Shaping an antibody against a bacterial alkyl sulfatase dimerisation domain

A long, positively charged arginine stands out from a helix at this site, between a hydrophobic patch and a nearby lysine. It belongs to the target, a bacterial alkyl sulfatase dimerisation domain-containing protein. Nothing here has been made or assayed: structures and binding outcomes alike are computed.

Target sequence: MATELANLSGGAENLMIRALELIESGDIRMACHLADFAGWAAPEDPQIHANRATIYERRRKSELSLMSKGIFKGAARESQAIADKK

Starting antibody Fv: VH: EVQLQQSGPGLVKPSQTLSLTCAISGDSITNRTSDWNWIRQSPSRGLEWLGRTLYDGDWINDYAVSVKSRITINPDTSKNQFSLQLNSVTPEDTAVYYCAREKLIYSSGLLSYTLDVWGQGTMVTVSS VL: QAVVTQPASVSGSPGQSITISCTGTSSDVRLMLELSWYQQHPGKAPKLIIYEASKRASGISYRFSGSKSGNTASLTISGLQAEDEANYYCSSTVNTVSFGGGTKVTVL

Predicted structure:
Amino acid sequence: MATELANLSGGAENLMIRALELIESGDIRMACHLADFAGWAAPEDPQIHANRATIYERRRKSELSLMSKGIFKGAARESQAIADKK
Amino acid sequence: EVQLQQSGPGLVKPSQTLSLTCAISGDSITNRTSDWNWIRQSPSRGLEWLGRTLYDGDWINDYAVSVKSRITINPDTSKNQFSLQLNSVTPEDTAVYYCAREKLIYSSGLLSYTLDVWGQGTMVTVSS
Amino acid sequence: QAVVTQPASVSGSPGQSITISCTGTSSDVRLMLELSWYQQHPGKAPKLIIYEASKRASGISYRFSGSKSGNTASLTISGLQAEDEANYYCSSTVNTVSFGGGTKVTVL
Repeated sequence: MATELANLSGGAENLMIRALELIESGDIRMACHLADFAGWAAPEDPQIHANRATIYERRRKSELSLMSKGIFKGAARESQAIADKK
Repeated sequence: EVQLQQSGPGLVKPSQTLSLTCAISGDSITNRTSDWNWIRQSPSRGLEWLGRTLYDGDWINDYAVSVKSRITINPDTSKNQFSLQLNSVTPEDTAVYYCAREKLIYSSGLLSYTLDVWGQGTMVTVSS
Repeated sequence: QAVVTQPASVSGSPGQSITISCTGTSSDVRLMLELSWYQQHPGKAPKLIIYEASKRASGISYRFSGSKSGNTASLTISGLQAEDEANYYCSSTVNTVSFGGGTKVTVL
């Protein structure tokens, strides 16, 4: 499913470009969703996962809840571990 | 282009509050891809990040552990400026203080942050 | 503990190439992916010269180049000139902002 959505949008890179536009316009939650789809579509791409980690670290900064910050830090760490295997 | 202009006193007595201001031209302090940082430099500690403020619907502050109990960074949207306050200073806070923009850039498929614009620096001496 | 480390000094003669290393203390690949280099002349603010390990900032001479391999980034200055004499810092913006200890470049 994630691969099919990435193909319809013109690839994982196009999902990242759109994620940046969403960050710029203030929709960090949707930017994280697009980063998730890009990461699932390219499960071993170290640059896509470095980007997903960056987006989730930004979301962690903006969250008020300790539990939510932990969840987003966990997502960033997961992608960082994939990026590090490269 | 984007410029950062610093102001504030260069001499502060021990136990008082160090207060500096950074004025932004060519960018908005509420730009969601620009994070606004304070950094200091001394011969004994080199370049040391103190903290940042950023806007993402609300203002978010992030401070270095070493100064977290004493530091406040305040944005001022009406003046397009941000300030540094460091309480209870000692001579070990003597340094050149810089403000800097931390920019989120997308280049060749990578999202990354870099400190692309720096203020001119303000020498602050903490002395009796 | 330092997040990145650099040599204290490097020297070269005019016209030579020199290289400054910057090594991460962890295996976090983003340290080198998001690694920046700054040039600082005495009495001046740091100036961005390289970002994302290898990309030149606007207006920076092609004599400056950056690369990375594994957990080490390198700044190379080719055709060394007197004005290149300065301190050079590597920096990472992963999570917080970290700076290396700086490398003084001396032109002999």

HC and LC mark the binder's heavy and light chains, whose CDR loops face the target. Numbering is sequential along each chain and follows no antibody convention. Each round makes swaps in the reference, the best design so far, and is judged against it.

Problem 1. What follows from swapping L to D at position 111 of the HC, in CDR-H3?

Solution. A large predicted loss, and the starting design remains the reference. HC L111 rests against target L20, N51 and I55, and its backbone hydrogen-bonds to N51. The variant cannot be placed reliably, so its contacts are unknown. A carboxylate probably pays heavily for leaving water to enter this largely hydrophobic spot.

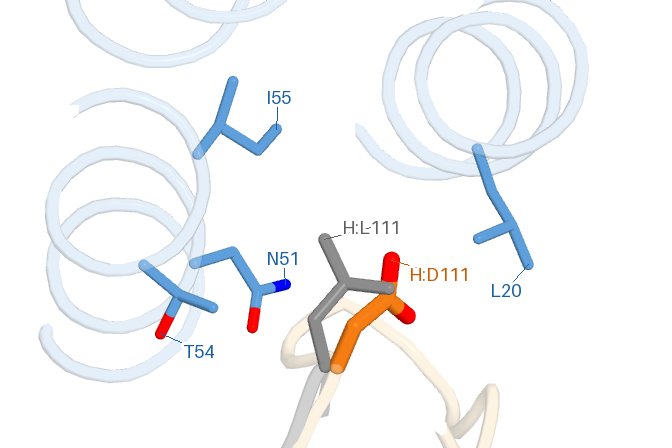
HC L to D at position 111, overlaid on the earlier pose, with the old side chain gray, the new one orange and target L20, N51, T54 and I55 blue. These views use one predicted model apiece and draw its polar contacts as dashes; the text goes by what most predictions agree on, which may be fewer bonds.

Problem 2. How does R to D at position 32 of the HC, in CDR-H1, fare?

Solution. The predicted loss is large, and the swap is dropped. HC R32 lies along target E24, S25 and G26, with a backbone hydrogen bond to target R58. The variant has no dependable pose, but aspartate plausibly lacks the reach and brings negative charge toward E24.

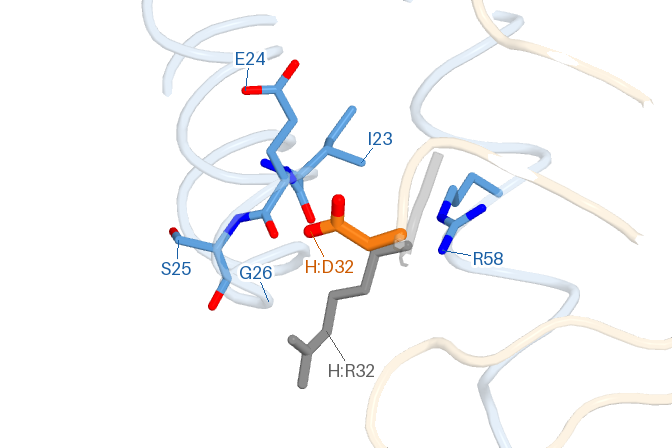
HC R to D at position 32, overlaid on the earlier pose, near target E24, S25, G26 and R58.

Problem 3. What does D to R at position 58 of the HC, in CDR-H2, do?

Solution. It brings a predicted gain and becomes the reference. The aspartate has no lasting contact, whereas HC R58 hydrogen-bonds to the backbone of target S62 and E63 and leans on L64. Arginine's length and hydrogen-bond donors seem well suited to backbone carbonyls where a helix ends. HC D56 also gains a salt bridge to the target's own R58.

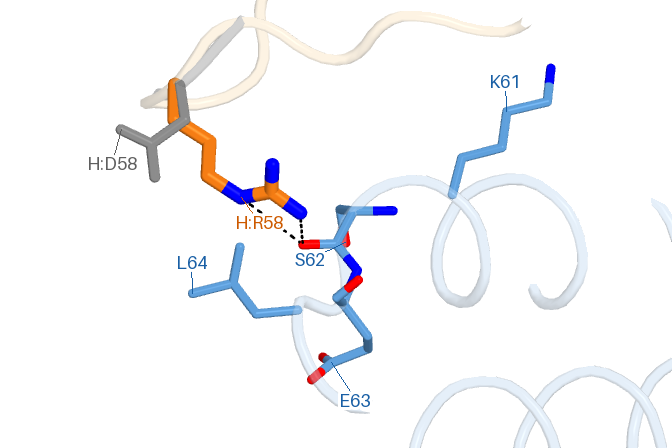
HC D to R at position 58, beside target K61, S62, E63 and L64.

Problem 4. What comes of three HC swaps: T to Y at position 33 in CDR-H1, with Y to F at position 106 and L to Y at position 111 in CDR-H3?

Solution. Together they give a large predicted loss and are discarded. In the reference, HC T33 touches target E24, HC Y106 covers target M16 and I17, and HC L111 sits against target L20, N51 and I55. The new rings may crowd the interface, but no trustworthy pose emerges and no single swap can be blamed.

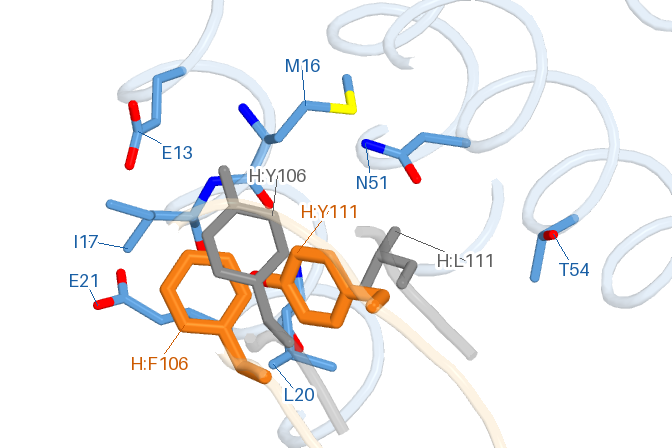
HC L to Y at position 111 and Y to F at position 106, overlaid on the earlier pose, near target M16, I17, L20 and N51.

Problem 5. How do HC T to L at position 33, HC Y to L at position 106 and LC E to Q at position 34, in CDR-L1, combine?

Solution. The result is a predicted gain, and all three carry forward. HC L33 extends threonine's contact with target E24 to L20 and I23, a natural match for a hydrophobic side chain. HC L106 still covers target M16 and I17. LC Q34 hydrogen-bonds to target T54, which the glutamate only grazes in the reference. These changes apparently outweigh a lost salt bridge between HC D35 and target R58, though their shares are unknown.

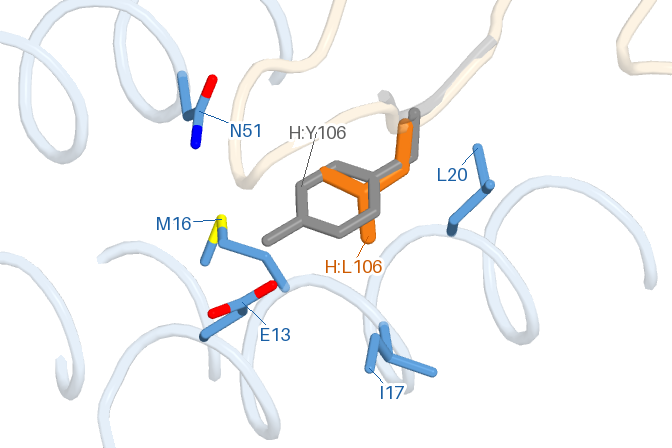
HC Y to L at position 106, near target M16, I17 and L20.

Problem 6. What happens with HC L to G at position 33, plus R to Y at position 52 and D to N at position 56 in CDR-H2?

Solution. A large predicted loss leaves the reference unchanged. HC G33 gives up the packing on target L20, I23 and E24. HC N56 trades the salt bridge to target R58 for contact with I28 and a hydrogen bond to the G26 backbone. HC Y52 replaces a like-charge encounter with target K61 by packing and a bond to its backbone, while HC R58 loses its bond to target S62. Stripping away hydrophobic contact is a plausible, unisolated cause.

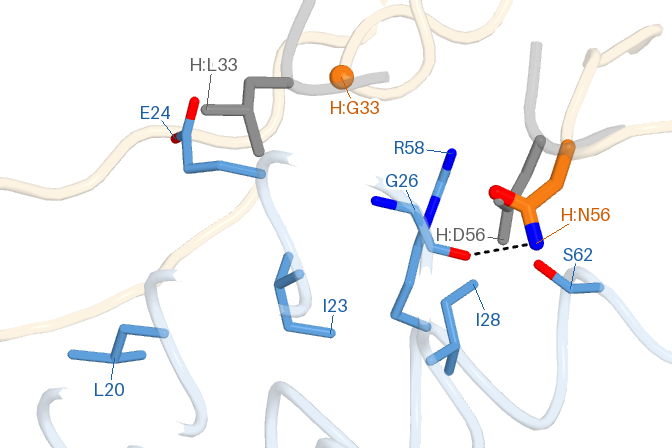
HC D to N at position 56 and L to G at position 33, with target L20, I23, E24, G26, I28 and R58.

Problem 7. What is the effect of G to P at position 109 of the HC, in CDR-H3?

Solution. This is a predicted loss, so glycine stays. HC G109 makes backbone hydrogen bonds to target Q47 and N51. Proline keeps the N51 bond and touches E13 and Q47, but loses the Q47 bond. HC S108 shifts from target Q47 to E13, and HC L110 also leaves Q47. Proline's rigid ring probably bends this stretch of loop out of its preferred fit.

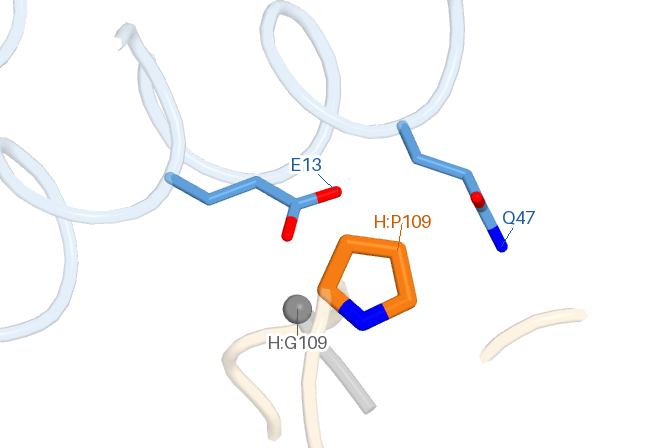
HC G to P at position 109, beside target E13 and Q47.

Problem 8. How do HC S to L at position 108, HC G to R at position 109 and LC D to S at position 28, in CDR-L1, fare?

Solution. They make a predicted draw and are not kept. Both HC positions lose their backbone bonds to target Q47, and HC L108 merely brushes E13. However, HC R109 keeps the N51 bond and forms salt bridges with target E13 and D45. LC S28 leaves target Q80 and hydrogen-bonds to D84, removing a pairing of negative charges. New attractions may be offsetting those surrendered.

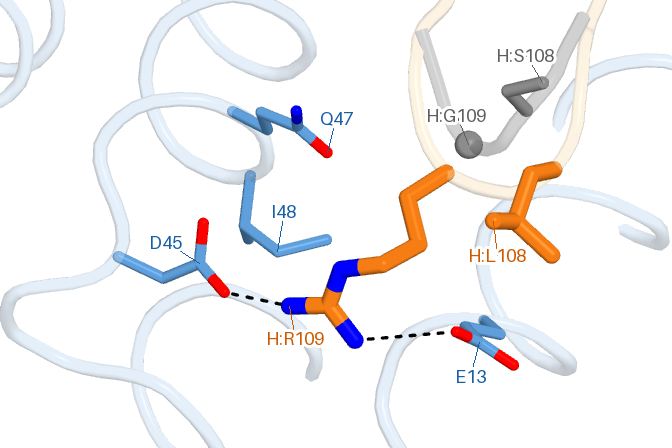
HC G to R at position 109 and S to L at position 108, near target E13, D45 and Q47.

Problem 9. What results from HC L to R at position 33, HC L to W at position 104 in CDR-H3, and LC D to T at position 28?

Solution. The set is dropped after a predicted loss. HC R33 forms a salt bridge with target E24 but abandons L20 and I23. HC W104 retains leucine's contacts with those two and spreads to target T54 and R58. LC T28 loses target Q80 and hardly reaches D84. An exposed ion pair may be poor payment for hydrophobic packing, though any of the swaps could contribute.

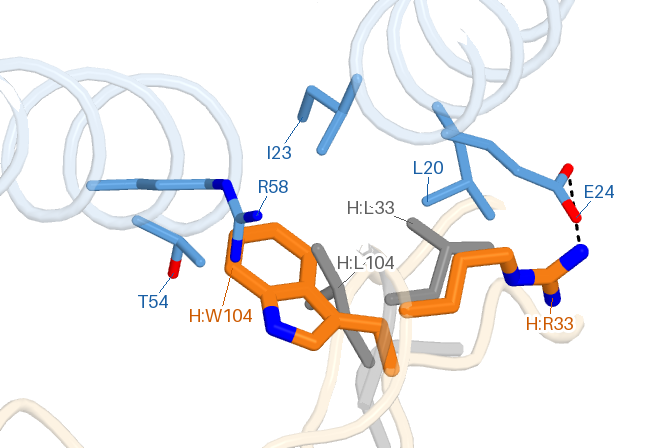
HC L to W at position 104 and L to R at position 33, with target L20, I23, E24, T54 and R58.

Problem 10. What about HC L to Y at position 111, HC Y to R at position 113 in CDR-H3, and LC V to I at position 29 in CDR-L1?

Solution. A predicted loss results, and the reference stands. HC Y111 adds contacts with target M16 and T54 and bonds to the M16 and L20 backbone. Yet HC L104 loses target I23 and HC L106 loses M16, suggesting that the ring displaces its neighbours. HC R113 exchanges packing on target T54 for a positive charge near K61. LC I29 holds target D84 but not A83. Crowding and repulsion could both matter.

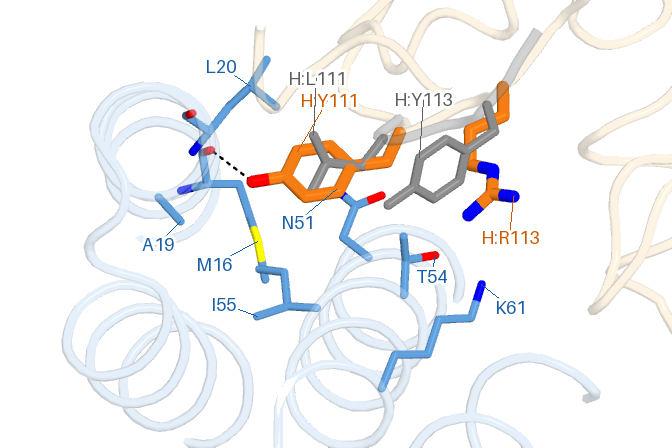
HC L to Y at position 111 and Y to R at position 113, with target M16, L20, N51, T54, I55 and K61.

Problem 11. What does R to K at position 52 of the HC do?

Solution. The prediction is level, and arginine is retained. Either side chain puts positive charge close to target K61, so the swap probably leaves the same repulsion in place.

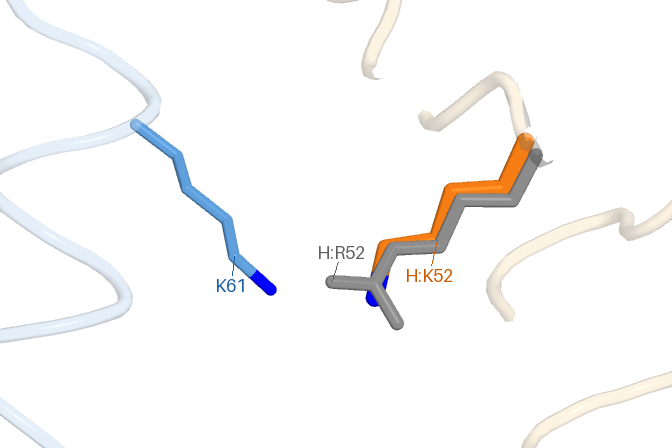
HC R to K at position 52, beside target K61.

Problem 12. How do HC D to E at position 56, HC L to M at position 106 and LC N to K at position 95, in CDR-L3, compare with the reference?

Solution. They produce a predicted draw, and none carries forward. HC E56 preserves the salt bridge to target R58 while reaching I28 and S62. HC M106 covers target M16 and I17 as leucine does. LC K95 rests on target E57, which asparagine scarcely meets. The HC swaps conserve their chemistry, which may explain why little changes.

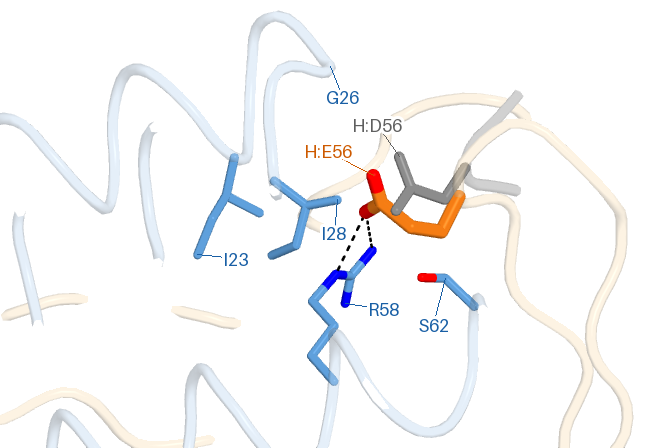
HC D to E at position 56, near target I28, R58 and S62.

Problem 13. What follows from HC L to I at position 33, HC R to D at position 52 and LC R to G at position 30, in CDR-L1?

Solution. A predicted gain makes this the new reference. HC I33 keeps target I23 and E24, though not L20. HC D52 has no persistent contact, but removes the positive charge beside target K61. LC G30 gives up arginine's packing on target A50, A53 and Q80 and its hydrogen bond to Q80, and bonds to D84 through its backbone. LC V29 now reaches target K86, while LC D28 leaves Q80. Charge relief and a resettled LC loop are both plausible contributors.

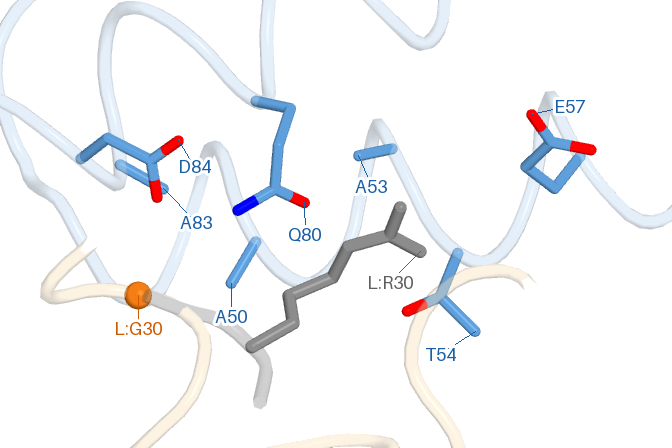
LC R to G at position 30, with target A50, A53, Q80 and D84.

Problem 14. What comes of HC L to V at position 54 in CDR-H2, HC Y to S at position 113 and LC N to S at position 95?

Solution. The predicted loss is large, so all three are rejected. HC V54 only skims target R58, against which leucine packs. HC S113 loses target T54, and LC S95 loses a faint touch on E57. HC D56 also lets go of target R58, although HC D35 gains a salt bridge to it, and HC I33 leaves target I23. Shrinking several side chains together probably loosens the fit.

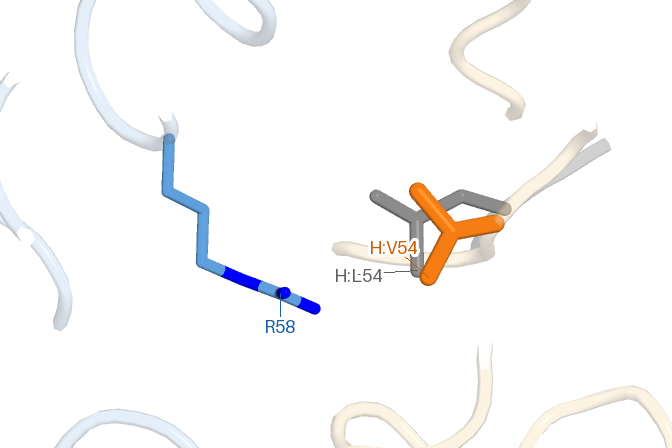
HC L to V at position 54, beside target R58.

Problem 15. How does the HC respond to D to E at position 56, L to F at position 111 and Y to L at position 113?

Solution. It shows a predicted loss, and the reference is kept. HC E56 touches target S62 and this time lacks the salt bridge to R58. HC F111 adds target M16 and T54 to leucine's contacts, while HC L113 loses T54 and HC I33 loses I23. Every design with a ring at position 111 has fallen behind, which hints at limited room, but each has carried other swaps.

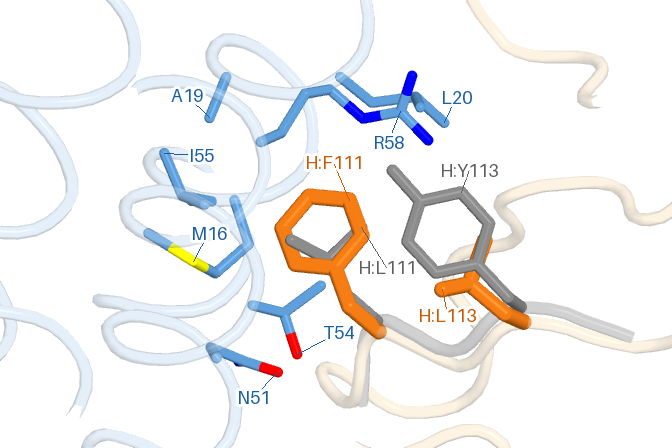
HC L to F at position 111 and Y to L at position 113, with target M16, L20, N51, T54 and I55.

Problem 16. What does Y to D at position 113 of the HC do on its own?

Solution. It ends in a predicted tie, and tyrosine stays. HC D113 exchanges packing on target T54 for a salt bridge to K61. HC L54 and D56 move off target R58 toward K61 and S62, respectively. The new ion pair seems to compensate, so neither the tyrosine nor the HC D56 salt bridge looks indispensable.

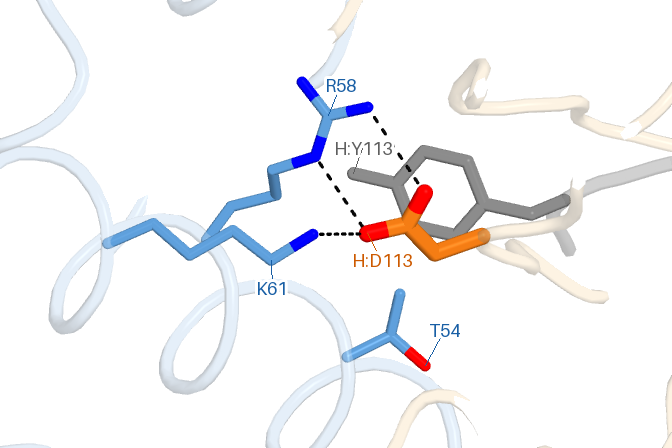
HC Y to D at position 113, with target T54, R58 and K61.

Problem 17. What is the effect of S to N at position 108 of the HC?

Solution. Predicted binding is essentially unchanged, and serine remains. Both residues bond to target Q47 through their backbone, so the side chain probably matters little. HC R58 loses its bond to the target E63 backbone without evident cost.

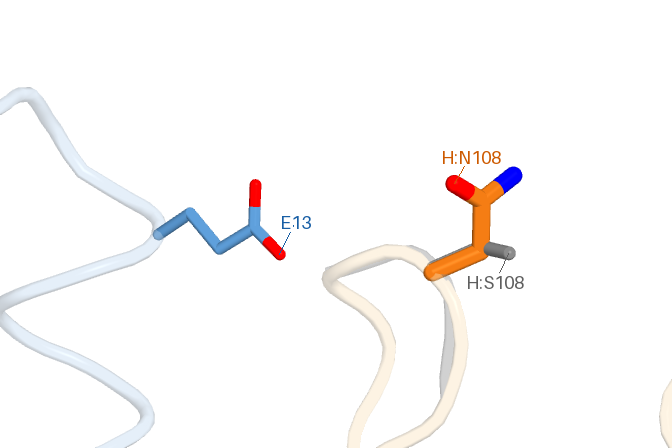
HC S to N at position 108, near target E13.

The best design overall comes from round 13, a large predicted gain over the start with a confidently modelled interface. Its HC carries T to I at position 33, R to D at position 52, D to R at position 58 and Y to L at position 106. Its LC carries R to G at position 30 and E to Q at position 34.

Final design: VH: EVQLQQSGPGLVKPSQTLSLTCAISGDSITNRISDWNWIRQSPSRGLEWLGDTLYDGRWINDYAVSVKSRITINPDTSKNQFSLQLNSVTPEDTAVYYCAREKLILSSGLLSYTLDVWGQGTMVTVSS VL: QAVVTQPASVSGSPGQSITISCTGTSSDVGLMLQLSWYQQHPGKAPKLIIYEASKRASGISYRFSGSKSGNTASLTISGLQAEDEANYYCSSTVNTVSFGGGTKVTVL

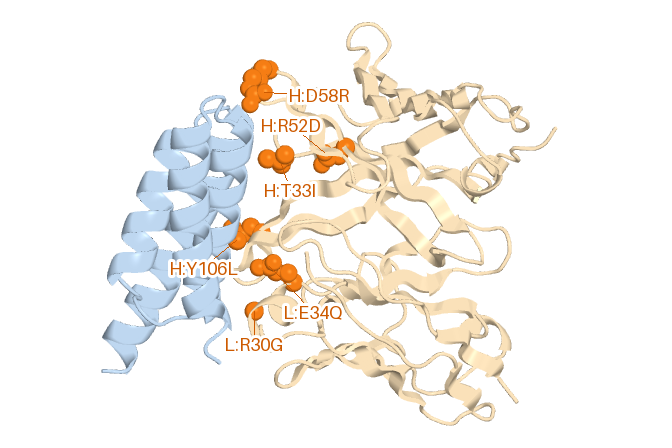
The whole final complex, with the target pale blue, the binder pale orange and side chains that differ from the start as orange spheres.

The predictions favor moderately sized, aliphatic side chains over the hydrophobic patch formed by target M16, I17, L20, I23 and I55: leucine at HC 104, 106 and 111, and leucine or isoleucine at HC 33. They favor arginine at HC 32, beside target E24, and at HC 58, reaching the target backbone from K61 to E63. Single swaps directly support those arginines and HC L111, while the other preferences are less certain.

Around target R58 and K61, the favored arrangement has leucine at HC 54 and acidic residues at HC 35, 52 and 56. Glycine at HC 109 and LC 30 accompanies backbone bonds to target Q47, N51 and D84. The predictions argue against aspartate at HC 32 or 111 and proline at HC 109. More tentatively, they discourage rings at HC 111, positive charge facing target K61, and shrinking several packing residues at once.